# Minibinder substitutions against a Sel1 repeat family protein

Target, a Sel1 repeat family protein from unclassified Acidobacteriota (possibly one domain of it): MPAAEAPGQPSLSGNTSRQKTSLSAPQLWVLVQAGNSNAAAALAELYIKGDGVAQNCTQARLLLLVASEKGNAVAIKRLAELDKTGCPPN

Starting binder: MSKRKFSKRFLKAVADDGEPSDEQMEELAEALGVKNEEIRETAVESFREMFEQVQKERKRGKSSETRRAAAFLLQQFAQFLAAILAS

Structure prediction before any mutation:
């Protein structure tokens, strides 16, 4: 497997300016535990897609439920979508 | 059982690669239900699913990095549940 995972790829994706959308599940969990509801919504997306973690739609739903309880608009919308369509096939 | 004592026992069971008992899972659900019923139901279901996923990754034995990453995520989830109980 080529080193496409190379996490030291700051020049490839513009990580210096938009790195929040490329955070890993371990990084997002740290922010989630600090109370960051945007991170909870982002982490839920990783679990929905199975990106870097095994797909887990129930885990994604829980993250969105907790973020929604805090009033996070992205999570509220995403939770409604997830409840309507379920997770995509992995 | 107090939330603090339950949380420590629950976290230890997860950390020791032990399966929480049906009693511990029922206690988790009851404690979470005090805060939010929908979170209660979803959290119990999610924990069972993640625990099963972690056990599958450990049995597959792909690599120490993969096994360590799976265990870390389960630990983070367990701590998240404990934090919900504390709030």
């Amino acid at each position: 497997m080529p080193a496409a995972e190379a996490p030291g790829q700051p020049s490839l994706s513009g990580n210096t300016s938009r790195q929040k959308t490329s955070l890993s599940a371990p990084q997002l969990w740290v922010l989630v535990q600090a109370g960051n509801s945007n991170a909870a919504a982002a982490l839920a997306e990783l679990y929905i897609k199975g990106d870097g973690v095994a797909q887990n739609c129930t885990q994604a739903r829980l993250l969105l439920l907790v973020a929604s309880e805090k009033g996070n608009a992205v999570a509220i919308k995403r939770l409604a979508e997830l409840d309507k369509t379920g997770c995509p096939p992995n | 059982m107090s939330k603090r004592k339950f949380s420590k026992r629950f976290l230890k069971a997860v950390a020791d690669d032990g399966e929480p008992s049906d009693e511990q899972m029922e206690e988790l659900a009851e404690a979470l239900g005090v805060k939010n019923e929908e979170i209660r139901e979803t959290a119990v279901e999610s924990f069972r699913e993640m625990f099963e996923q972690v056990q599958k990754e450990r049995k597959r034995g792909k690599s120490s990095e993969t096994r360590r990453a799976a265990a870390f995520l389960l630990q983070q989830f367990a701590q998240f549940l404990a934090a919900i109980l504390a709030s």

All structures and binding outcomes here are computed predictions, and none is measured in an assay.

## Binder helices 3 and 4

The first mutant combines A43W and S46N in helix 3. The starting binder, our baseline, cannot be placed reliably on the target, so neither old residue has known contacts. With these substitutions, predicted binding suffers. The mutant's placement is also uncertain, leaving no contacts to explain why.

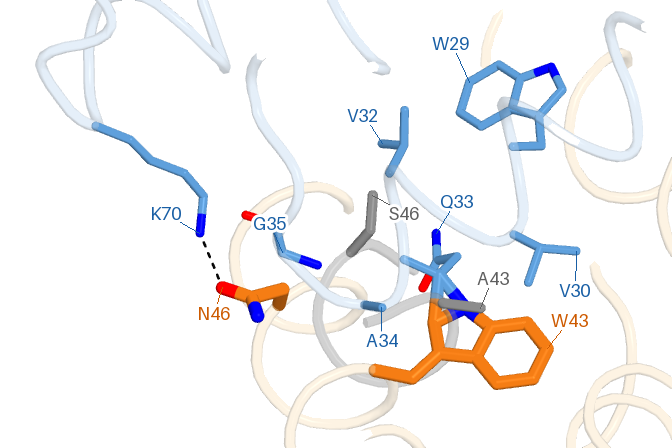
S46N and A43W near target Trp29, Val32 and Gln33, with the old binder laid onto the new pose (old side chains gray, new ones orange, target residues blue). Throughout, dashed lines are the polar contacts of just the one model drawn; the discussion ignores those that don't recur across predictions.

N36S shortens a binder loop residue, and Q76K adds a positive charge to helix 4. Neither old residue has an assignable partner. The pair is flagged as probably looser than the baseline in the prediction. No dependable binding mode emerges, and both are dropped.

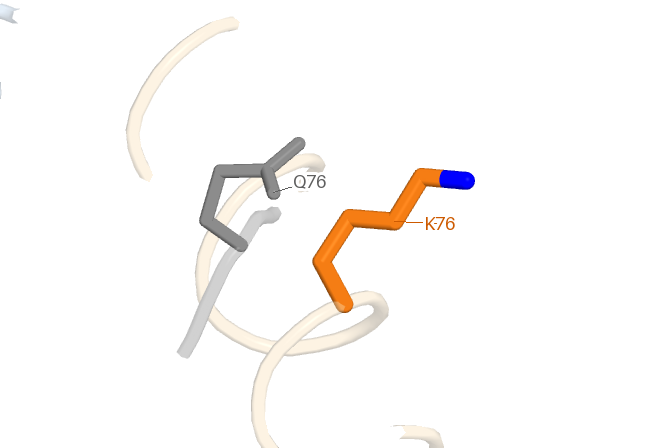
Q76K, with the old binder laid onto the new pose and no target residue near enough to draw.

E45D shortens an acid in helix 3, while F72I removes an aromatic ring from helix 4, again without known contacts. If we introduce both, we expect looser binding. The binder's position remains unresolved, so the cause is unclear.

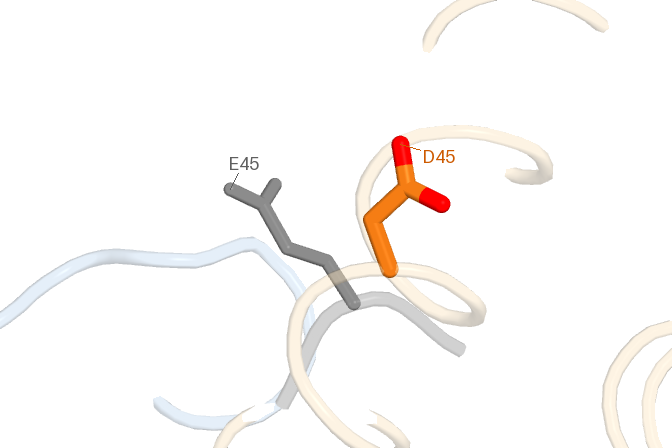
E45D, with the old binder laid onto the new pose and no target residue within drawing range.

E38K reverses a charge in helix 3, and F77Y adds a hydroxyl in helix 4. What the old residues touch is unknown. Adding these should leave predicted binding about the same. With neither design securely docked, this says little about either position, and the baseline stays.

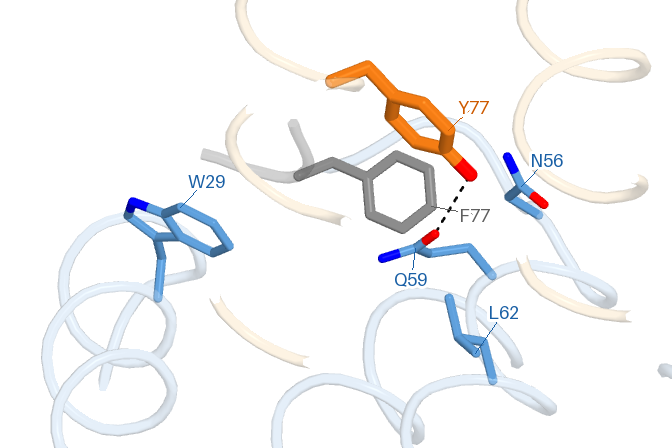
F77Y with target Trp29, Asn56, Gln59 and Leu62.

F72M, Q76N and F80L replace two rings and shorten an amide in helix 4, all without established partners. Relative to the baseline, they make a poorer predicted binder. There is still no trustworthy interface to interpret, and none is kept.

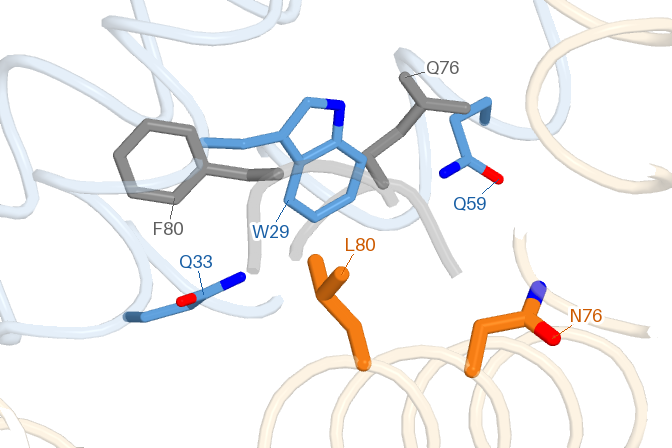
F80L and Q76N near target Trp29, Gln33 and Gln59, with the old binder laid onto the new pose.

Q76R and I84F put larger side chains at two helix 4 positions whose contacts are undefined. This mutant is predicted to bind more strongly and becomes the baseline. It adopts a well-defined pose, with binder Arg76 lying against target Trp29 and hydrogen bonding to target Gln33. Binder Phe84 makes no lasting contact.

Arginine's flat, charged end suits a tryptophan ring and may help settle the pose. The earlier Lys76 and Asn76 bring no such settling, but every substitution at this position comes with others, so arginine cannot take sole credit.

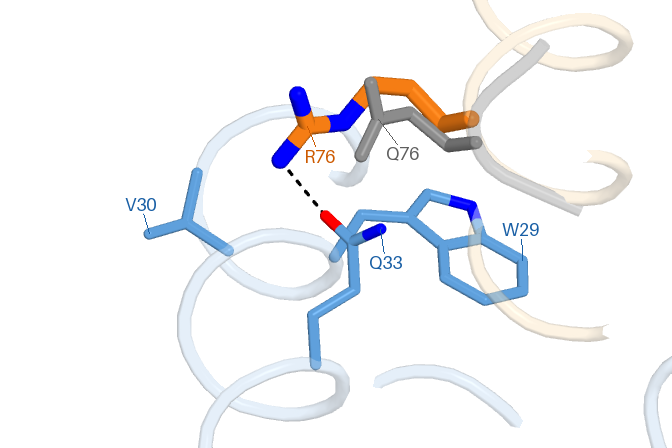
Q76R with target Trp29, Val30 and Gln33.

## Around target Trp29 and Thr58 to Glu69

Next come E38F and F80L. Binder Glu38 forms a salt bridge with target Arg61 and touches Leu65, while binder Phe80 sits against target Trp29, Val32 and Val66. Predicted binding suffers badly, and the pair is discarded. The defined pose disappears. Leucine may reach too little of the hydrophobic patch, and Phe38 cannot form the salt bridge, but their effects cannot be separated.

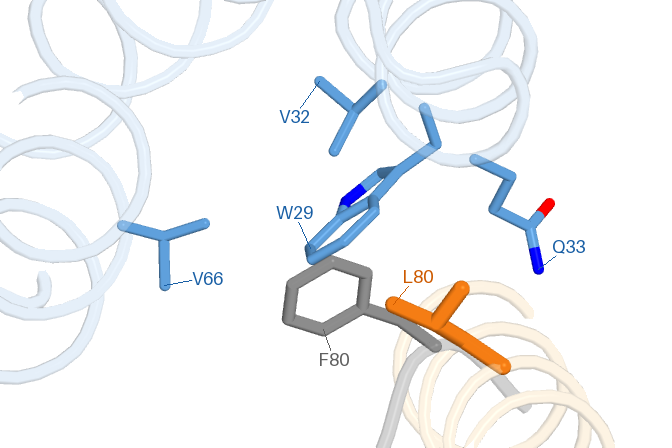
F80L near target Trp29, Val32, Gln33 and Val66, with the mutant laid onto the earlier design's pose.

E30R and E49Q replace two binder acids. Glu30, in helix 2, has no regular contact, and Glu49 hydrogen bonds to target Thr58. The prediction flags this mutant as probably indistinguishable from the baseline, which stays. Binder Gln49 keeps the hydrogen bond, Arg30 stays out of the interface, and Leu73 picks up target Pro26. A neutral amide apparently serves Thr58 as well as an acid does.

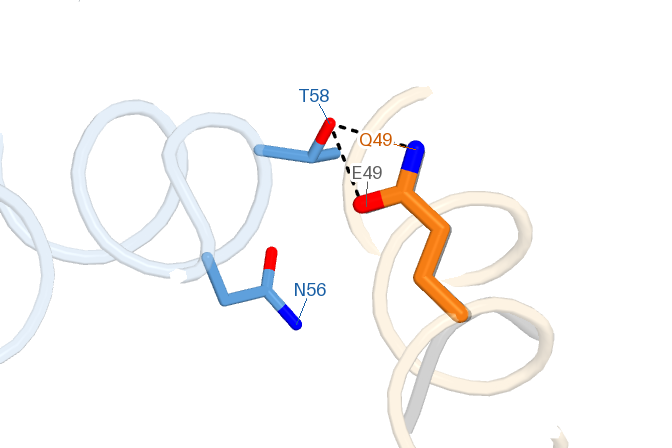
E49Q with target Asn56 and Thr58.

The next mutant carries K8E, S46V and L73Q. Binder Lys8 is outside the interface, Ser46 touches target Thr58 and hydrogen bonds to Gln59, and binder Leu73 touches target Val53. If we introduce all three, we expect tighter binding, and they enter the baseline.

Binder Val46 now nestles among target Thr58, Gln59 and Leu62, while binder Gln73 hydrogen bonds to target Tyr47 and Gln59. Glu8 has no steady partner. Valine may suit this partly nonpolar spot, with glutamine taking over the bonding to Gln59. The wider interface shifts too: binder Phe77 gains target Leu63, binder Phe84 gains target Lys70, and binder Arg76 loses its bond to target Gln33.

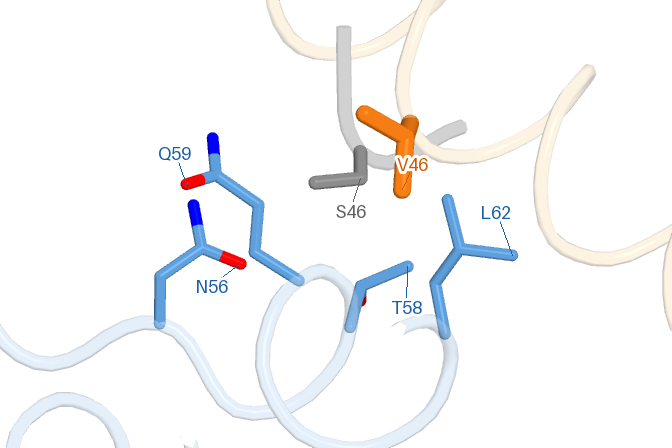
S46V with target Asn56, Thr58, Gln59 and Leu62.

I39V and E49I both fall in helix 3. Binder Ile39 rests on target Leu65, Val66 and Glu69, and binder Glu49 hydrogen bonds to target Asn56 and Thr58. Adding this pair should make predicted binding much weaker, so the baseline stands. The mutant can no longer be placed with confidence. Valine offers less nonpolar surface and isoleucine's side chain cannot hydrogen bond, so either could be responsible.

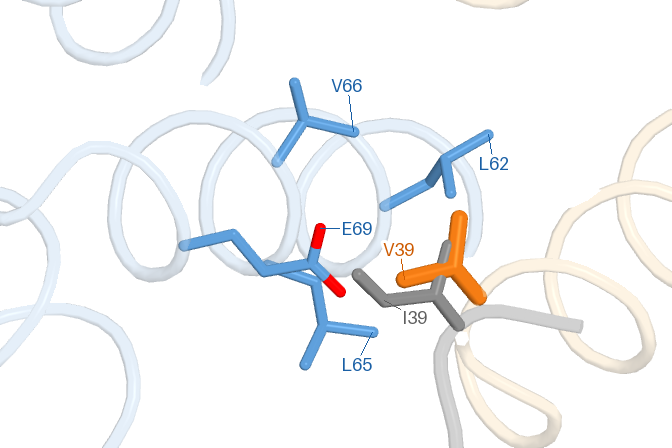
I39V with target Leu62, Leu65, Val66 and Glu69.

## The binder's C-terminal helix and target Leu62 to Lys70

F80M and L85F change the end of helix 4. Binder Phe80 contacts target Val32, Leu63 and Val66, whereas binder Leu85 has no consistent partner. Relative to the baseline, these make a better predicted binder, and both are kept.

Binder Met80 touches target Val32, Leu62 and Val66. Binder Phe85 reaches target Val66, Glu69 and Lys70, and binder Phe84 gains target Asn36. The new ring plausibly extends the interface over the valine and the nonpolar stems of the charged residues. Methionine, longer and more flexible than the leucine tried earlier, may fit the patch better, though neither substitution is tested alone.

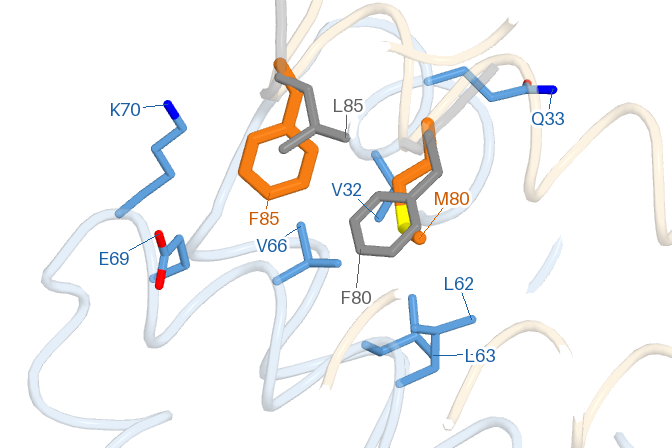
F80M and L85F with target Val32, Leu62, Val66, Glu69 and Lys70.

A29V and Q75R lie outside the interface's center. Binder Ala29 has no persistent contact, and binder Gln75 only grazes target Gln33. This mutant is predicted to bind more strongly than the baseline and replaces it. Neither new residue holds a contact, and binder Met80 loses target Val66, so the contacts do not explain the gain.

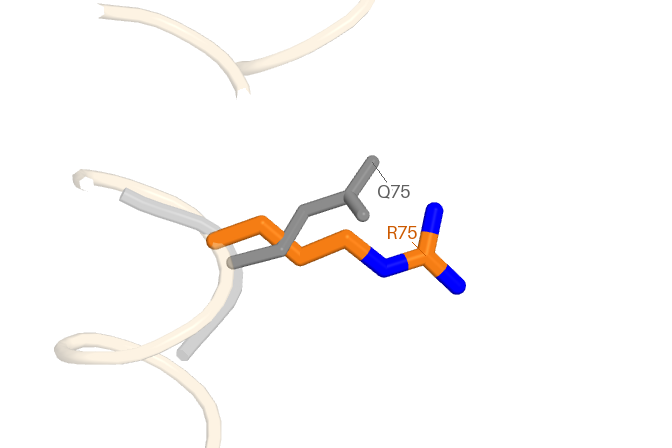
Q75R, with no target residue close enough to draw.

E38Y and F85Y introduce two tyrosines. Binder Glu38 pairs with target Arg61 and touches Leu65, but also lies near the like-charged Asp83. Binder Phe85 covers target Val66 and Glu69. Predicted binding is essentially unaffected, and neither is adopted.

Binder Tyr38 keeps target Leu65 while shedding both the salt bridge and the nearby like charge, which may offset each other. Binder Tyr85 retains the ring's contacts and adds a hydrogen bond to target Glu69. The salt bridge therefore looks dispensable here, which casts some suspicion on Leu80 in the earlier E38F and F80L mutant.

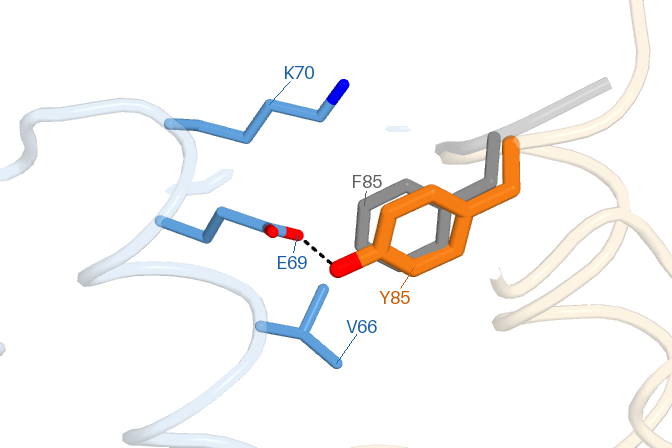
F85Y with target Val66, Glu69 and Lys70.

I39W and M50N return to helix 3. Binder Ile39 lies against target Leu65, Val66 and Glu69, and binder Met50 only brushes target Gln59. The prediction flags the pair as probably far looser than the baseline, and it is set aside.

Both new residues keep the same partners, but binder Asn36 loses its hydrogen bond to target Glu69, and binder Glu38 loses target Leu65. Tryptophan's bulk may displace its neighbors. Together with the Val39 mutant, this suggests a site sized for isoleucine, although Asn50, a poor helix former, could also contribute.

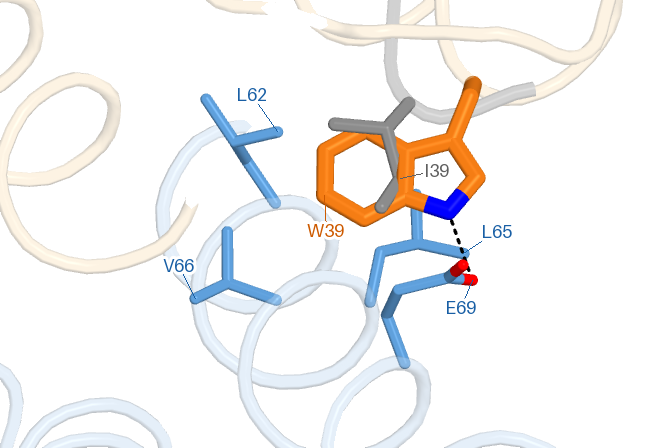
I39W with target Leu62, Leu65, Val66 and Glu69.

## Around target Thr58 and Gln59

E26R reverses a charge in helix 2, and F77N replaces a ring in helix 4. Binder Glu26 has no stable contact, while binder Phe77 leans on target Trp29, Gln59 and Leu62. If we introduce both, we expect tighter binding, and the mutant becomes the baseline.

Binder Asn77 hydrogen bonds to target Gln59, and binder Arg26 remains out of contact. Binder Met80 gains target Trp29 and binder Ala83 gains target Ala34, while binder Gln73 loses its bond to target Tyr47. Removing the ring may let helix 4 settle closer while giving Gln59 a polar partner, though a contribution from Arg26 cannot be excluded.

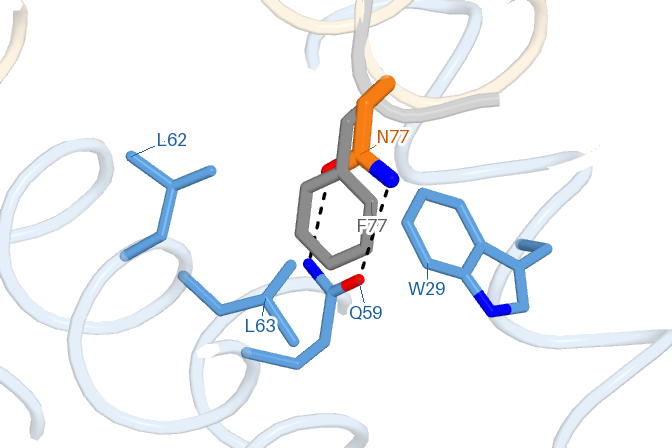
F77N with target Trp29, Gln59, Leu62 and Leu63.

F10L is paired with E49Q. Binder Phe10, in helix 1, makes no sustained contact, and binder Glu49 touches and hydrogen bonds to target Thr58. Adding these should make no real difference to predicted binding, so the baseline is retained. Binder Gln49 preserves both interactions, and Leu10 has no steady partner. Again, hydrogen bonding seems to matter more than charge at position 49.

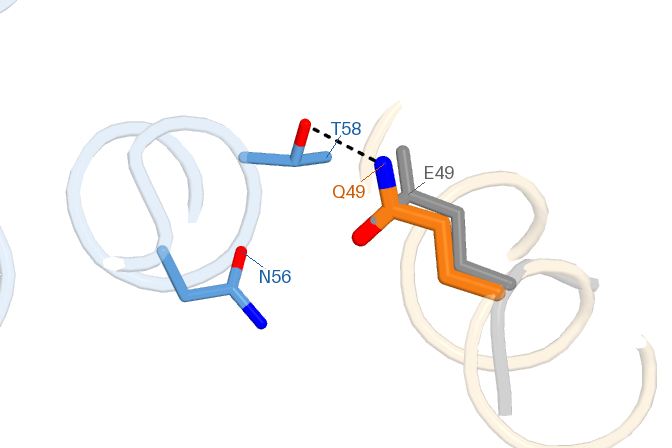
E49Q beside target Asn56 and Thr58.

## The whole interface

The best design carries K8E, E26R, A29V, S46V, L73Q, Q75R, Q76R, F77N, F80M, I84F and L85F. It is predicted to bind far better than the starting binder, with a confidently modelled interface.

Final binder: MSKRKFSERFLKAVADDGEPSDEQMRELVEALGVKNEEIRETAVEVFREMFEQVQKERKRGKSSETRRAAAFQLRRNAQMLAAFFAS

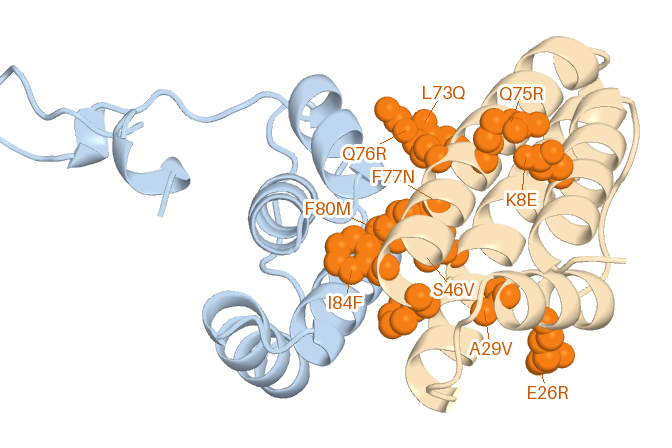
The whole final complex, with the target pale blue, the binder pale orange and side chains that differ from the start as orange spheres.

## What this target wants

The predictions favor two binder helices covering the target's hydrophobic surface at Trp29, Val32, Leu62, Leu63, Leu65 and Val66, with polar partners around it. Because substitutions come in groups, each preference is an inference.

On binder helix 3, they favor medium-sized Ile39 against target Leu65 and Val66, with Thr42, Ala43 and Val46 around target Leu62. Binder position 49 suits a hydrogen-bonding partner for target Thr58, either glutamate or glutamine. Binder position 38 appears to accept glutamate or tyrosine beside target Leu65.

On helix 4, they favor binder Arg76 against target Trp29, small polar Asn77 facing target Gln59, and flexible Met80 in the hydrophobic center. Binder Gln79 supplies a hydrogen bond to target Gln33. Aromatic rings at binder positions 84 and 85 cover target Val66 and Lys70.

The substitutions to avoid are those in the mutants with the largest predicted losses: valine or tryptophan at binder position 39, isoleucine at 49 and leucine at 80, with Phe38 and Asn50 also under suspicion.